# Nanobody design against a DUF4258 domain-containing protein

The target is a DUF4258 domain-containing protein from Acidobacteriota.

Target sequence: MPTILSRIKQKVRAGNFVISGHCQDELENDFLSVSDAVKAILNASEFDKLTDDETHVRYVLYGEARDGRALDVIVMIHQGTVILKTAYESDS

Starting nanobody, numbered sequentially along the chain: QVQLVESGGGLVQAEGSLRLSCLVSGDFGRGYLMGWYRQAPGKQREFVARITSDGTTKYADSVRGRFTISKDNSKKTLYLQMGSLQPEDTAVYYCRLLSDNVYWGQGTQVTVSS

This is the structural model for those sequences.
């Protein structure tokens, strides 16, 4: 059975994702782009699951931007689409 | 407003032990991740350990087996039990909370002498 991480990567590779305004703002504040968040998702090998309630689950993916900076990318899956909720440099 | 306040740092001899605490105030929801990071002089801040609200833990390779992260939900407190301390563990240790946002404490100094 495919892992949740591989399913998220498959959707992102296929372009089946959207980015929230908050995530876009956070990336811009760190001089990063959507492409950096996508790269970090695709190269992530670890994640954590955050259970907010019975119907709301977020995934924290631990990857690297194009320049090697470590990123925590927070996503959820809504109606089959990956939503990039926010992203942070892991050490800032 | 969420605030994190670290305590428990200090001077300890090599092979000694120390327990760090991080008191969290404010509301931050049910889904969260807390962790410890450290920064030695002249180095970038580095990951030490993390724990999710559900209790899943992860450690940096350099501390696995020596450090234990834990939390006490009733006291809203995160702990780092540090054992077999070495001079290389000398750093400012920071508490981090990821919830709807990312929050950092101001740090607590740990100094390990030989």
């Amino acid at each position: 059975m495919p892992t949740i991480l591989s399913r998220i990567k498959q959707k992102v590779r296929a372009g089946n994702f959207v980015i929230s305004g908050h995530c876009q703002d956070e990336l811009e504040n760190d001089f990063l782009s959507v492409s950096d968040a996508v790269k970090a998702i695709l190269n992530a090998s670890e994640f954590d699951k955050l259970t907010d309630d019975e119907t709301h689950v977020r995934y924290v993916l631990y990857g690297e931007a194009r320049d090697g900076r470590a990123l925590d990318v927070i996503v959820m899956i809504h109606q089959g689409t990956v939503i990039l909720k926010t992203a942070y440099e892991s050490d800032s | 407003q969420v605030q994190l306040v670290e305590s428990g740092g200090g001077l300890v001899q090599a092979e000694g032990s120390l327990r760090l605490s991080c008191l969290v105030s404010g509301d931050f929801g049910r889904g969260y991740l807390m962790g410890w990071y450290r920064q030695a002089p002249g180095k970038q801040r580095e990951f030490v350990a993390r724990i999710t609200s559900d209790g899943t833990t992860k450690y940096a390779d350099s501390v696995r087996g020596r450090f234990t992260i834990s939390k006490d939900n009733s006291k809203k407190t995160l702990y780092l039990q540090m054992g077999s301390l070495q001079p290389e563990d000398t750093a400012v240790y920071y508490c981090r909370l990821l919830s709807d946002n990312v929050y950092w404490g101001q740090g607590t100094q740990v100094t390990v002498s030989s």

All structures here are computed, so every binding effect is a prediction rather than a measurement.

## Loop contacts along the target's strands

Trial 1. The starting nanobody is the template, the best design so far. Its K58 (CDR2) forms a salt bridge with target E46, and V102 (CDR3) rests against target Y88. What is the expected affinity change for K58->Y/V102->M?

Prediction: A large decrease, with no reliable bound arrangement. The lost charge, the longer side chain beside target Y88, or both could be responsible.

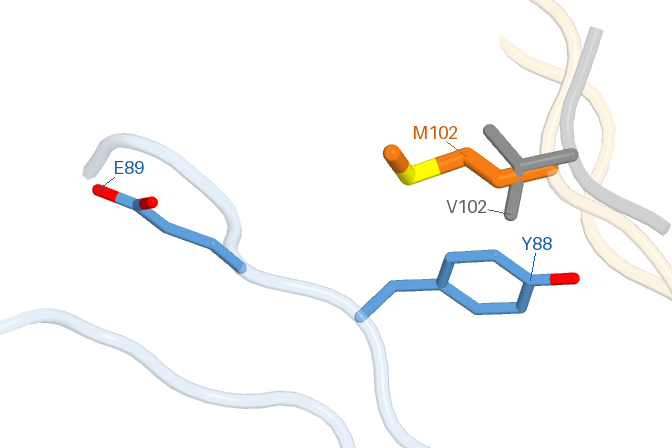
V102->M near target Y88 and E89, with the old side chain gray, the new one orange and target residues blue. Dashes in these pictures mark polar contacts in a single prediction; the text follows the consensus of the predictions, so the two can differ.

Trial 2. Binder G31 (CDR1) hydrogen-bonds through its backbone to target R58. Is G31->I predicted to engage the target more strongly?

Prediction: No, far less strongly, and the docking becomes uncertain. Isoleucine may crowd the target or disfavor a loop shape that glycine allows.

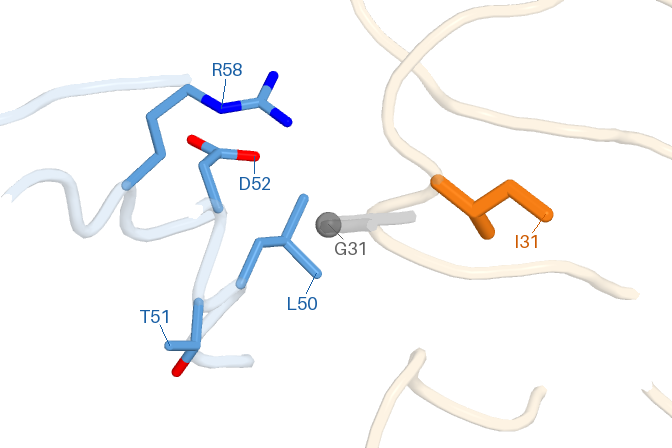
G31->I overlaid on the template's pose, near target L50, T51, D52 and R58.

Trial 3. Binder K58 pairs with target E46, and R96 (CDR3) with target D72. Determine whether modeled binding rises after K58->E/R96->Y.

Prediction: No, it falls sharply, leaving no dependable complex. Both edits remove a positive partner for an acidic residue, and glutamate may add repulsion, but their effects cannot be separated.

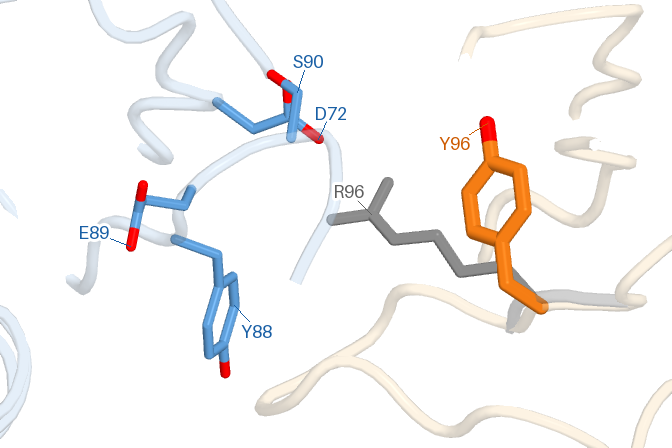
R96->Y overlaid on the template's pose, near target D72 and Y88.

Trial 4. Binder G31 and S99 (CDR3) both make backbone hydrogen bonds to target R58. With G31->Q/S99->Y, does the modeled binder hold on any differently?

Prediction: Yes, it loses much of its hold and has no clear placement. Larger side chains may keep these backbones away from target R58, though either edit could suffice.

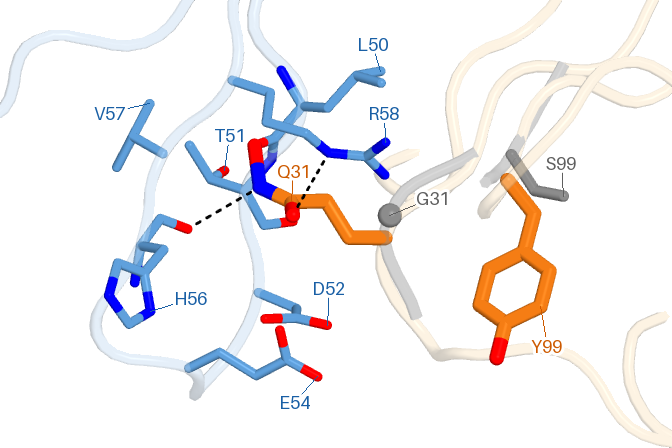
G31->Q/S99->Y near target T51, D52 and R58.

Trial 5. In CDR1, Y32 grazes target L50 and L33 lies against target D48. What is the expected affinity change for Y32->F/L33->F?

Prediction: A large decrease, with no trustworthy pose. A rigid ring may be too bulky at binder position 33, although the hydroxyl lost from Y32 could also matter.

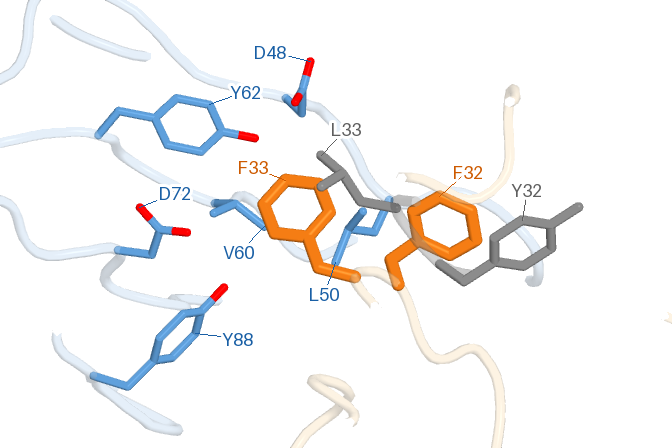
Y32->F/L33->F near target D48, L50, V60 and Y62.

## CDR3 near target Y88 and I74

Trial 6. Binder N101 makes only glancing contact with target H22 and Y88. Is N101->G predicted to engage the target more strongly?

Prediction: No, about as strongly, and the template stays. Glycine still brushes target Y88, suggesting that the asparagine side chain contributes little here.

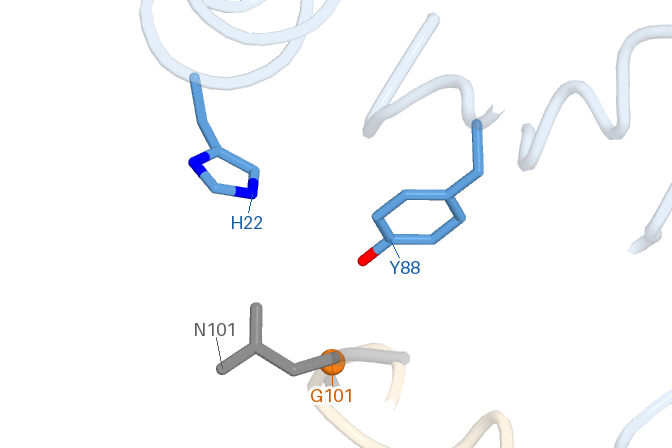
N101->G near target H22 and Y88.

Trial 7. Binder L98 nestles against target V60 and I74. Determine whether modeled binding rises after L98->F.

Prediction: No, it falls steeply, and no convincing complex forms. Both side chains are hydrophobic, so the patch probably fits leucine's shape better than a broad, flat ring.

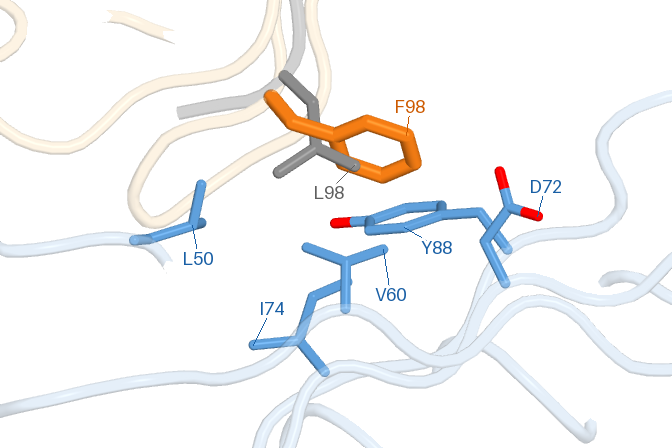
L98->F near target V60, I74 and Y88.

## CDR1 and CDR2 along the target's acidic edge

Trial 8. Binder L33 lies against target D48, while D54 (CDR2) skims target K49 and T51. With L33->R/D54->N, does the modeled binder hold on any differently?

Prediction: Yes, its hold is much weaker and its position uncertain. Despite the nearby acid, arginine may fit poorly beside hydrophobic target L50 and V60. Neutralizing binder D54 could also cost attraction to target K49.

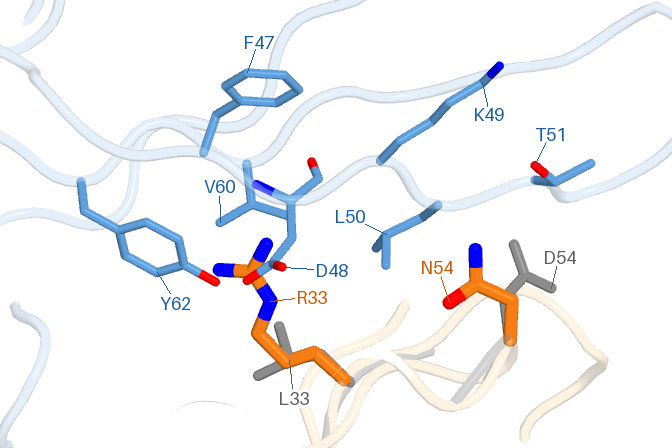
L33->R/D54->N overlaid on the template's pose, near target D48, K49, L50 and V60.

Trial 9. Binder R50 (CDR2) forms salt bridges with target E46 and D48, and both hydrogen-bonds to and leans on target Y62. What is the expected affinity change for R50->Y?

Prediction: A large decrease, with no credible docking. Tyrosine can pack and hydrogen-bond, but it lacks the positive charge that probably anchors this acidic pair.

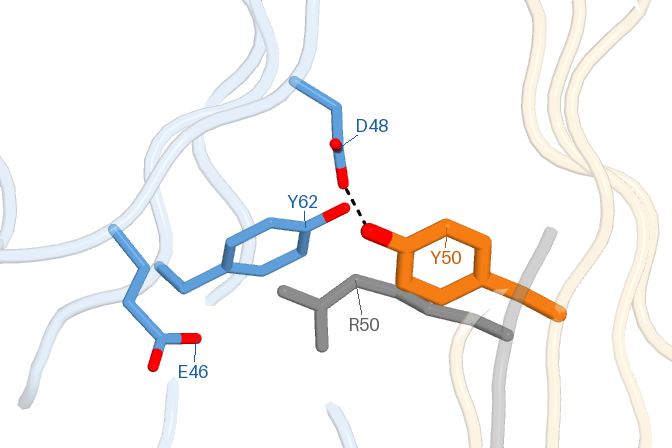
R50->Y near target E46, D48 and Y62.

Trial 10. Binder G31 meets target R58 through a backbone hydrogen bond. Is G31->A predicted to engage the target more strongly?

Prediction: No, far less strongly, without a settled pose. Even a methyl group is costly, which suggests very little room or a backbone conformation that needs glycine.

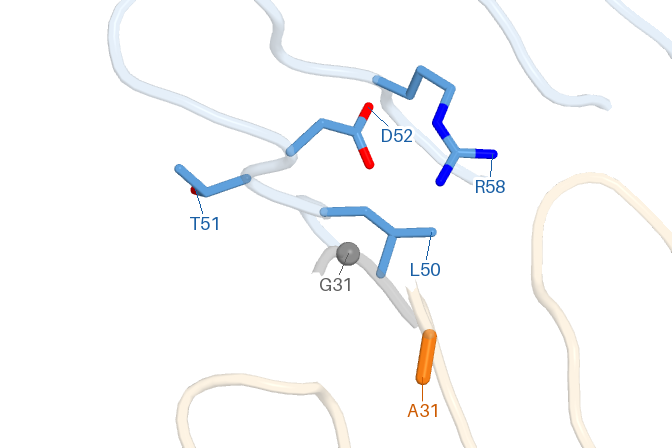
G31->A overlaid on the template's pose, near target T51, D52 and R58.

## Loop contacts around target Y88 and R58

Trial 11. Binder V102 rests against target Y88. Determine whether modeled binding rises after V102->A.

Prediction: Yes, it rises, and this variant becomes the template. Alanine still packs against target Y88. Binder L33 gains contact with target L50 and V60, and framework Y37 with target S90. The K58 salt bridge to target E46 and a hydrogen bond from framework W104 to the backbone of target S92 disappear. The smaller side chain may let the binder settle into a better overall fit.

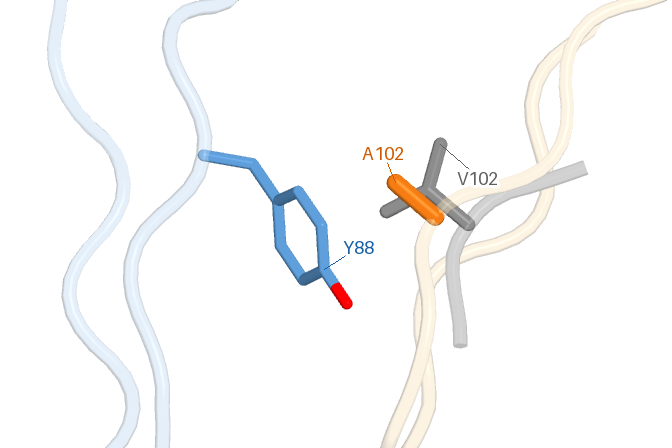
V102->A beside target Y88.

Trial 12. In this template, the G31 backbone hydrogen-bonds to target D52 and R58, and R96 pairs with target D72. With G31->A/R96->K, does the modeled binder hold on any differently?

Prediction: Yes, it loses hold badly, with no reliable placement. G31->A alone did the same in the earlier template, so this says little about whether lysine can replace arginine.

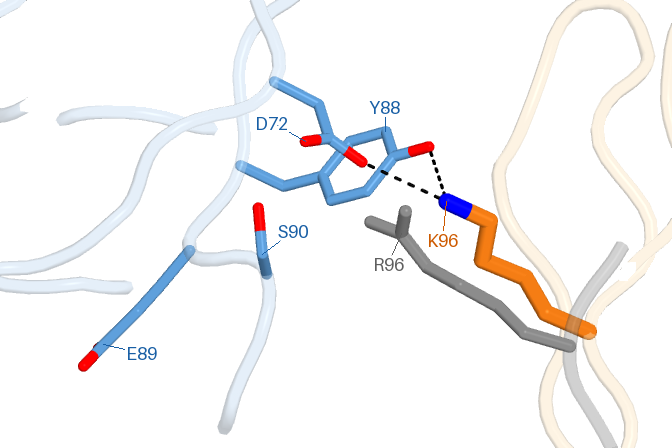
R96->K near target D72 and Y88.

Trial 13. Binder G31 bonds to target D52 and R58, while T56 (CDR2) lightly touches target D48. What is the expected affinity change for G31->R/T56->S?

Prediction: A large decrease, and the complex is poorly defined. Losing glycine is the likelier cause, given the other edits at that position, but T56->S is not tested alone.

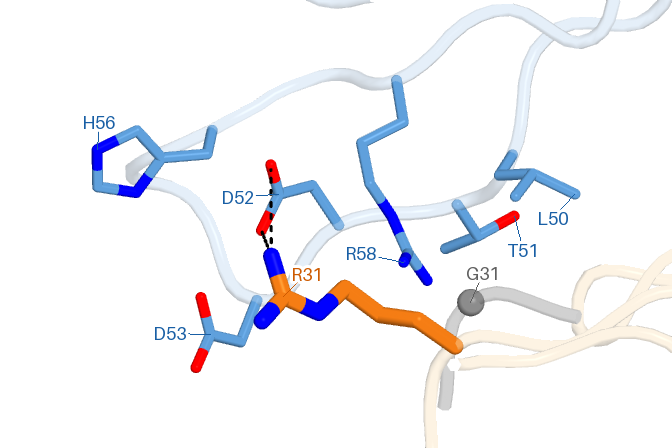
G31->R near target D52, D53 and R58.

Trial 14. Binder N101 now hydrogen-bonds to target Y88, and A102 packs against the same residue. Is N101->G/A102->H predicted to engage the target more strongly?

Prediction: No, less strongly. Histidine keeps contact with target Y88, while glycine only brushes it. Binder Y37 leaves target S90, and binder D100 loses its salt bridge to target R58 and its backbone hydrogen bond to target Y88. Histidine's bulk may shift the loop, though the two edits are not separated in this template.

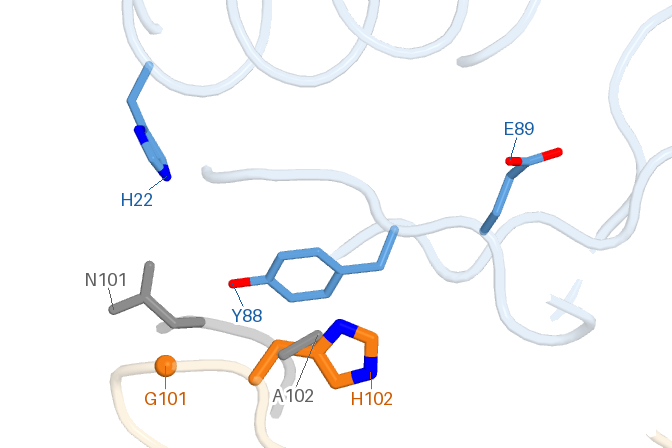
N101->G/A102->H near target H22, Y88 and E89.

Trial 15. Binder D100 forms a salt bridge with target R58 and backbone hydrogen bonds with target H22 and Y88. Determine whether modeled binding rises after D100->W.

Prediction: No, it falls. Tryptophan lies against target D52 instead, and target Y88 loses both its packing with binder L98 and its hydrogen bond with binder N101. The large ring probably rearranges CDR3 for little in return.

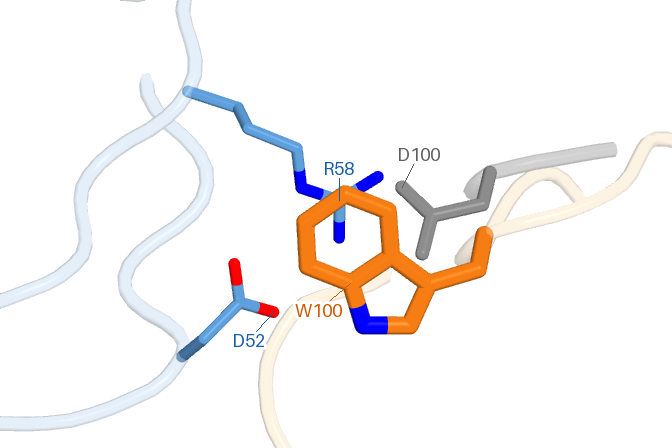
D100->W near target D52 and R58.

## Contacts around target D48 and Y62

Trial 16. Binder R50 engages target E46, D48 and Y62, and A102 sits against target Y88. With R50->N/A102->G, does the modeled binder hold on any differently?

Prediction: Yes, it holds on far more weakly, with no dependable pose. Short, neutral asparagine cannot replace arginine's salt bridges. That could explain the result, leaving the effect of glycine at binder position 102 unknown.

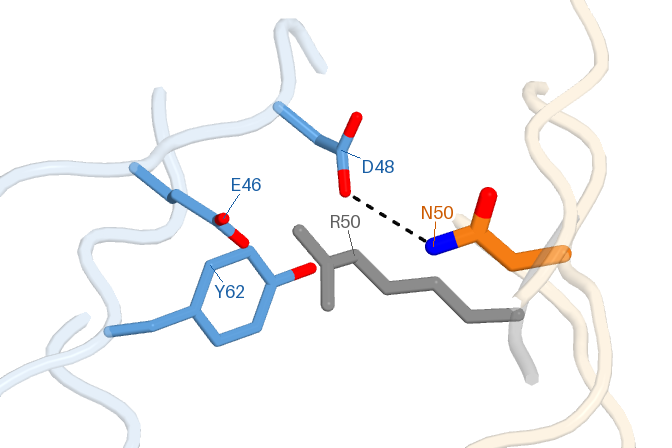
R50->N near target E46, D48 and Y62.

Trial 17. The binder's G31 backbone bonds to target D52 and R58, and T56 grazes target D48. What is the expected affinity change for G31->Y/T56->M?

Prediction: A large decrease, with the docking unresolved. This fits a need for glycine at binder position 31, although methionine may contribute.

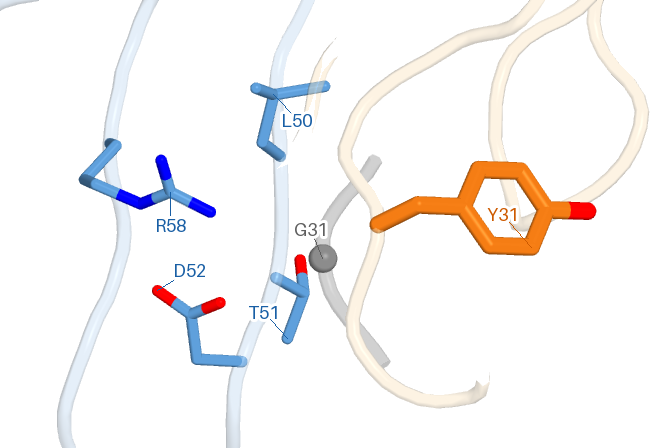
G31->Y overlaid on the template's pose, near target L50, D52 and R58.

Trial 18. Binder L33 packs against target L50 and V60, and N101 hydrogen-bonds to target Y88. Is L33->V/N101->G predicted to engage the target more strongly?

Prediction: Yes, more strongly, and this variant becomes the template. Valine lightly touches target D48, L50 and Y62, and glycine skims target Y88. Binder D100 loses its salt bridge to target R58 and its backbone hydrogen bond to target Y88. These contacts do not explain the gain. N101->G made little difference earlier, which hints at valine, but that was in another template, so neither edit can take the credit.

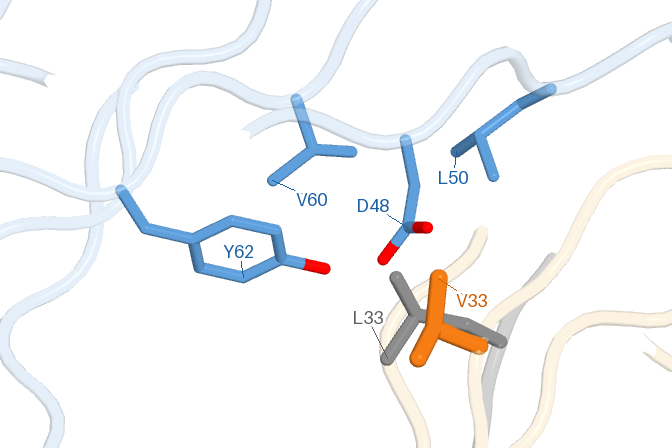
L33->V near target D48, L50, V60 and Y62.

## What this target wants from a binder

The best design comes from trial 18 and carries L33->V/N101->G/V102->A. It is predicted to bind better than the starting nanobody, with moderate confidence in the modeled interface.

Final sequence: QVQLVESGGGLVQAEGSLRLSCLVSGDFGRGYVMGWYRQAPGKQREFVARITSDGTTKYADSVRGRFTISKDNSKKTLYLQMGSLQPEDTAVYYCRLLSDGAYWGQGTQVTVSS

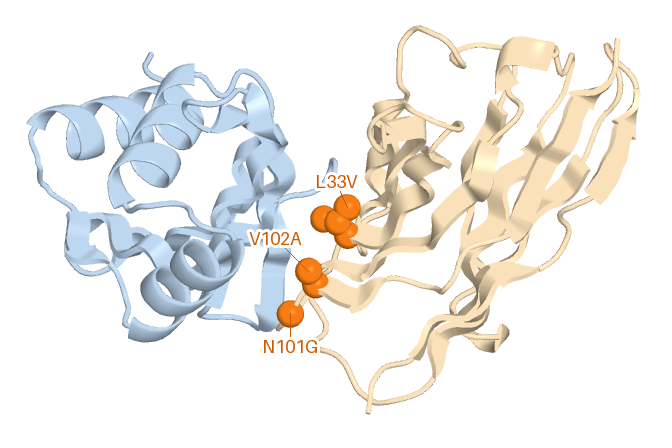
The whole final complex, with the target pale blue, the binder pale orange and side chains that differ from the start as orange spheres.

The predictions favor positive side chains facing the target's acids, most clearly binder R50 against target E46, D48 and Y62. Binder R96 pairs with target D72, and K58 with target E46, but neither is edited alone, and one improvement comes despite losing the K58 bridge.

They also favor glycine at binder position 31, whose backbone bonds to target T51 and R58 in the final design, and leucine at 98 against target V60, I74 and Y88. The backbone of binder S99 also bonds to target R58. Around these, binder T52 packs against target D48, framework Y37 and W104 against target S90, and framework R45 against target D91.

Small side chains suit the rest of the modeled fit: alanine at binder position 102 beside target Y88, and valine at 33 together with glycine at 101. Binder D100 ends up near the like charge of target D52, but tryptophan, the only replacement tried, lowers predicted binding. The predictions argue against replacing G31, removing the charge of R50, or putting large rings at 98 and 100. Less directly, they disfavor added bulk at 33 and 102.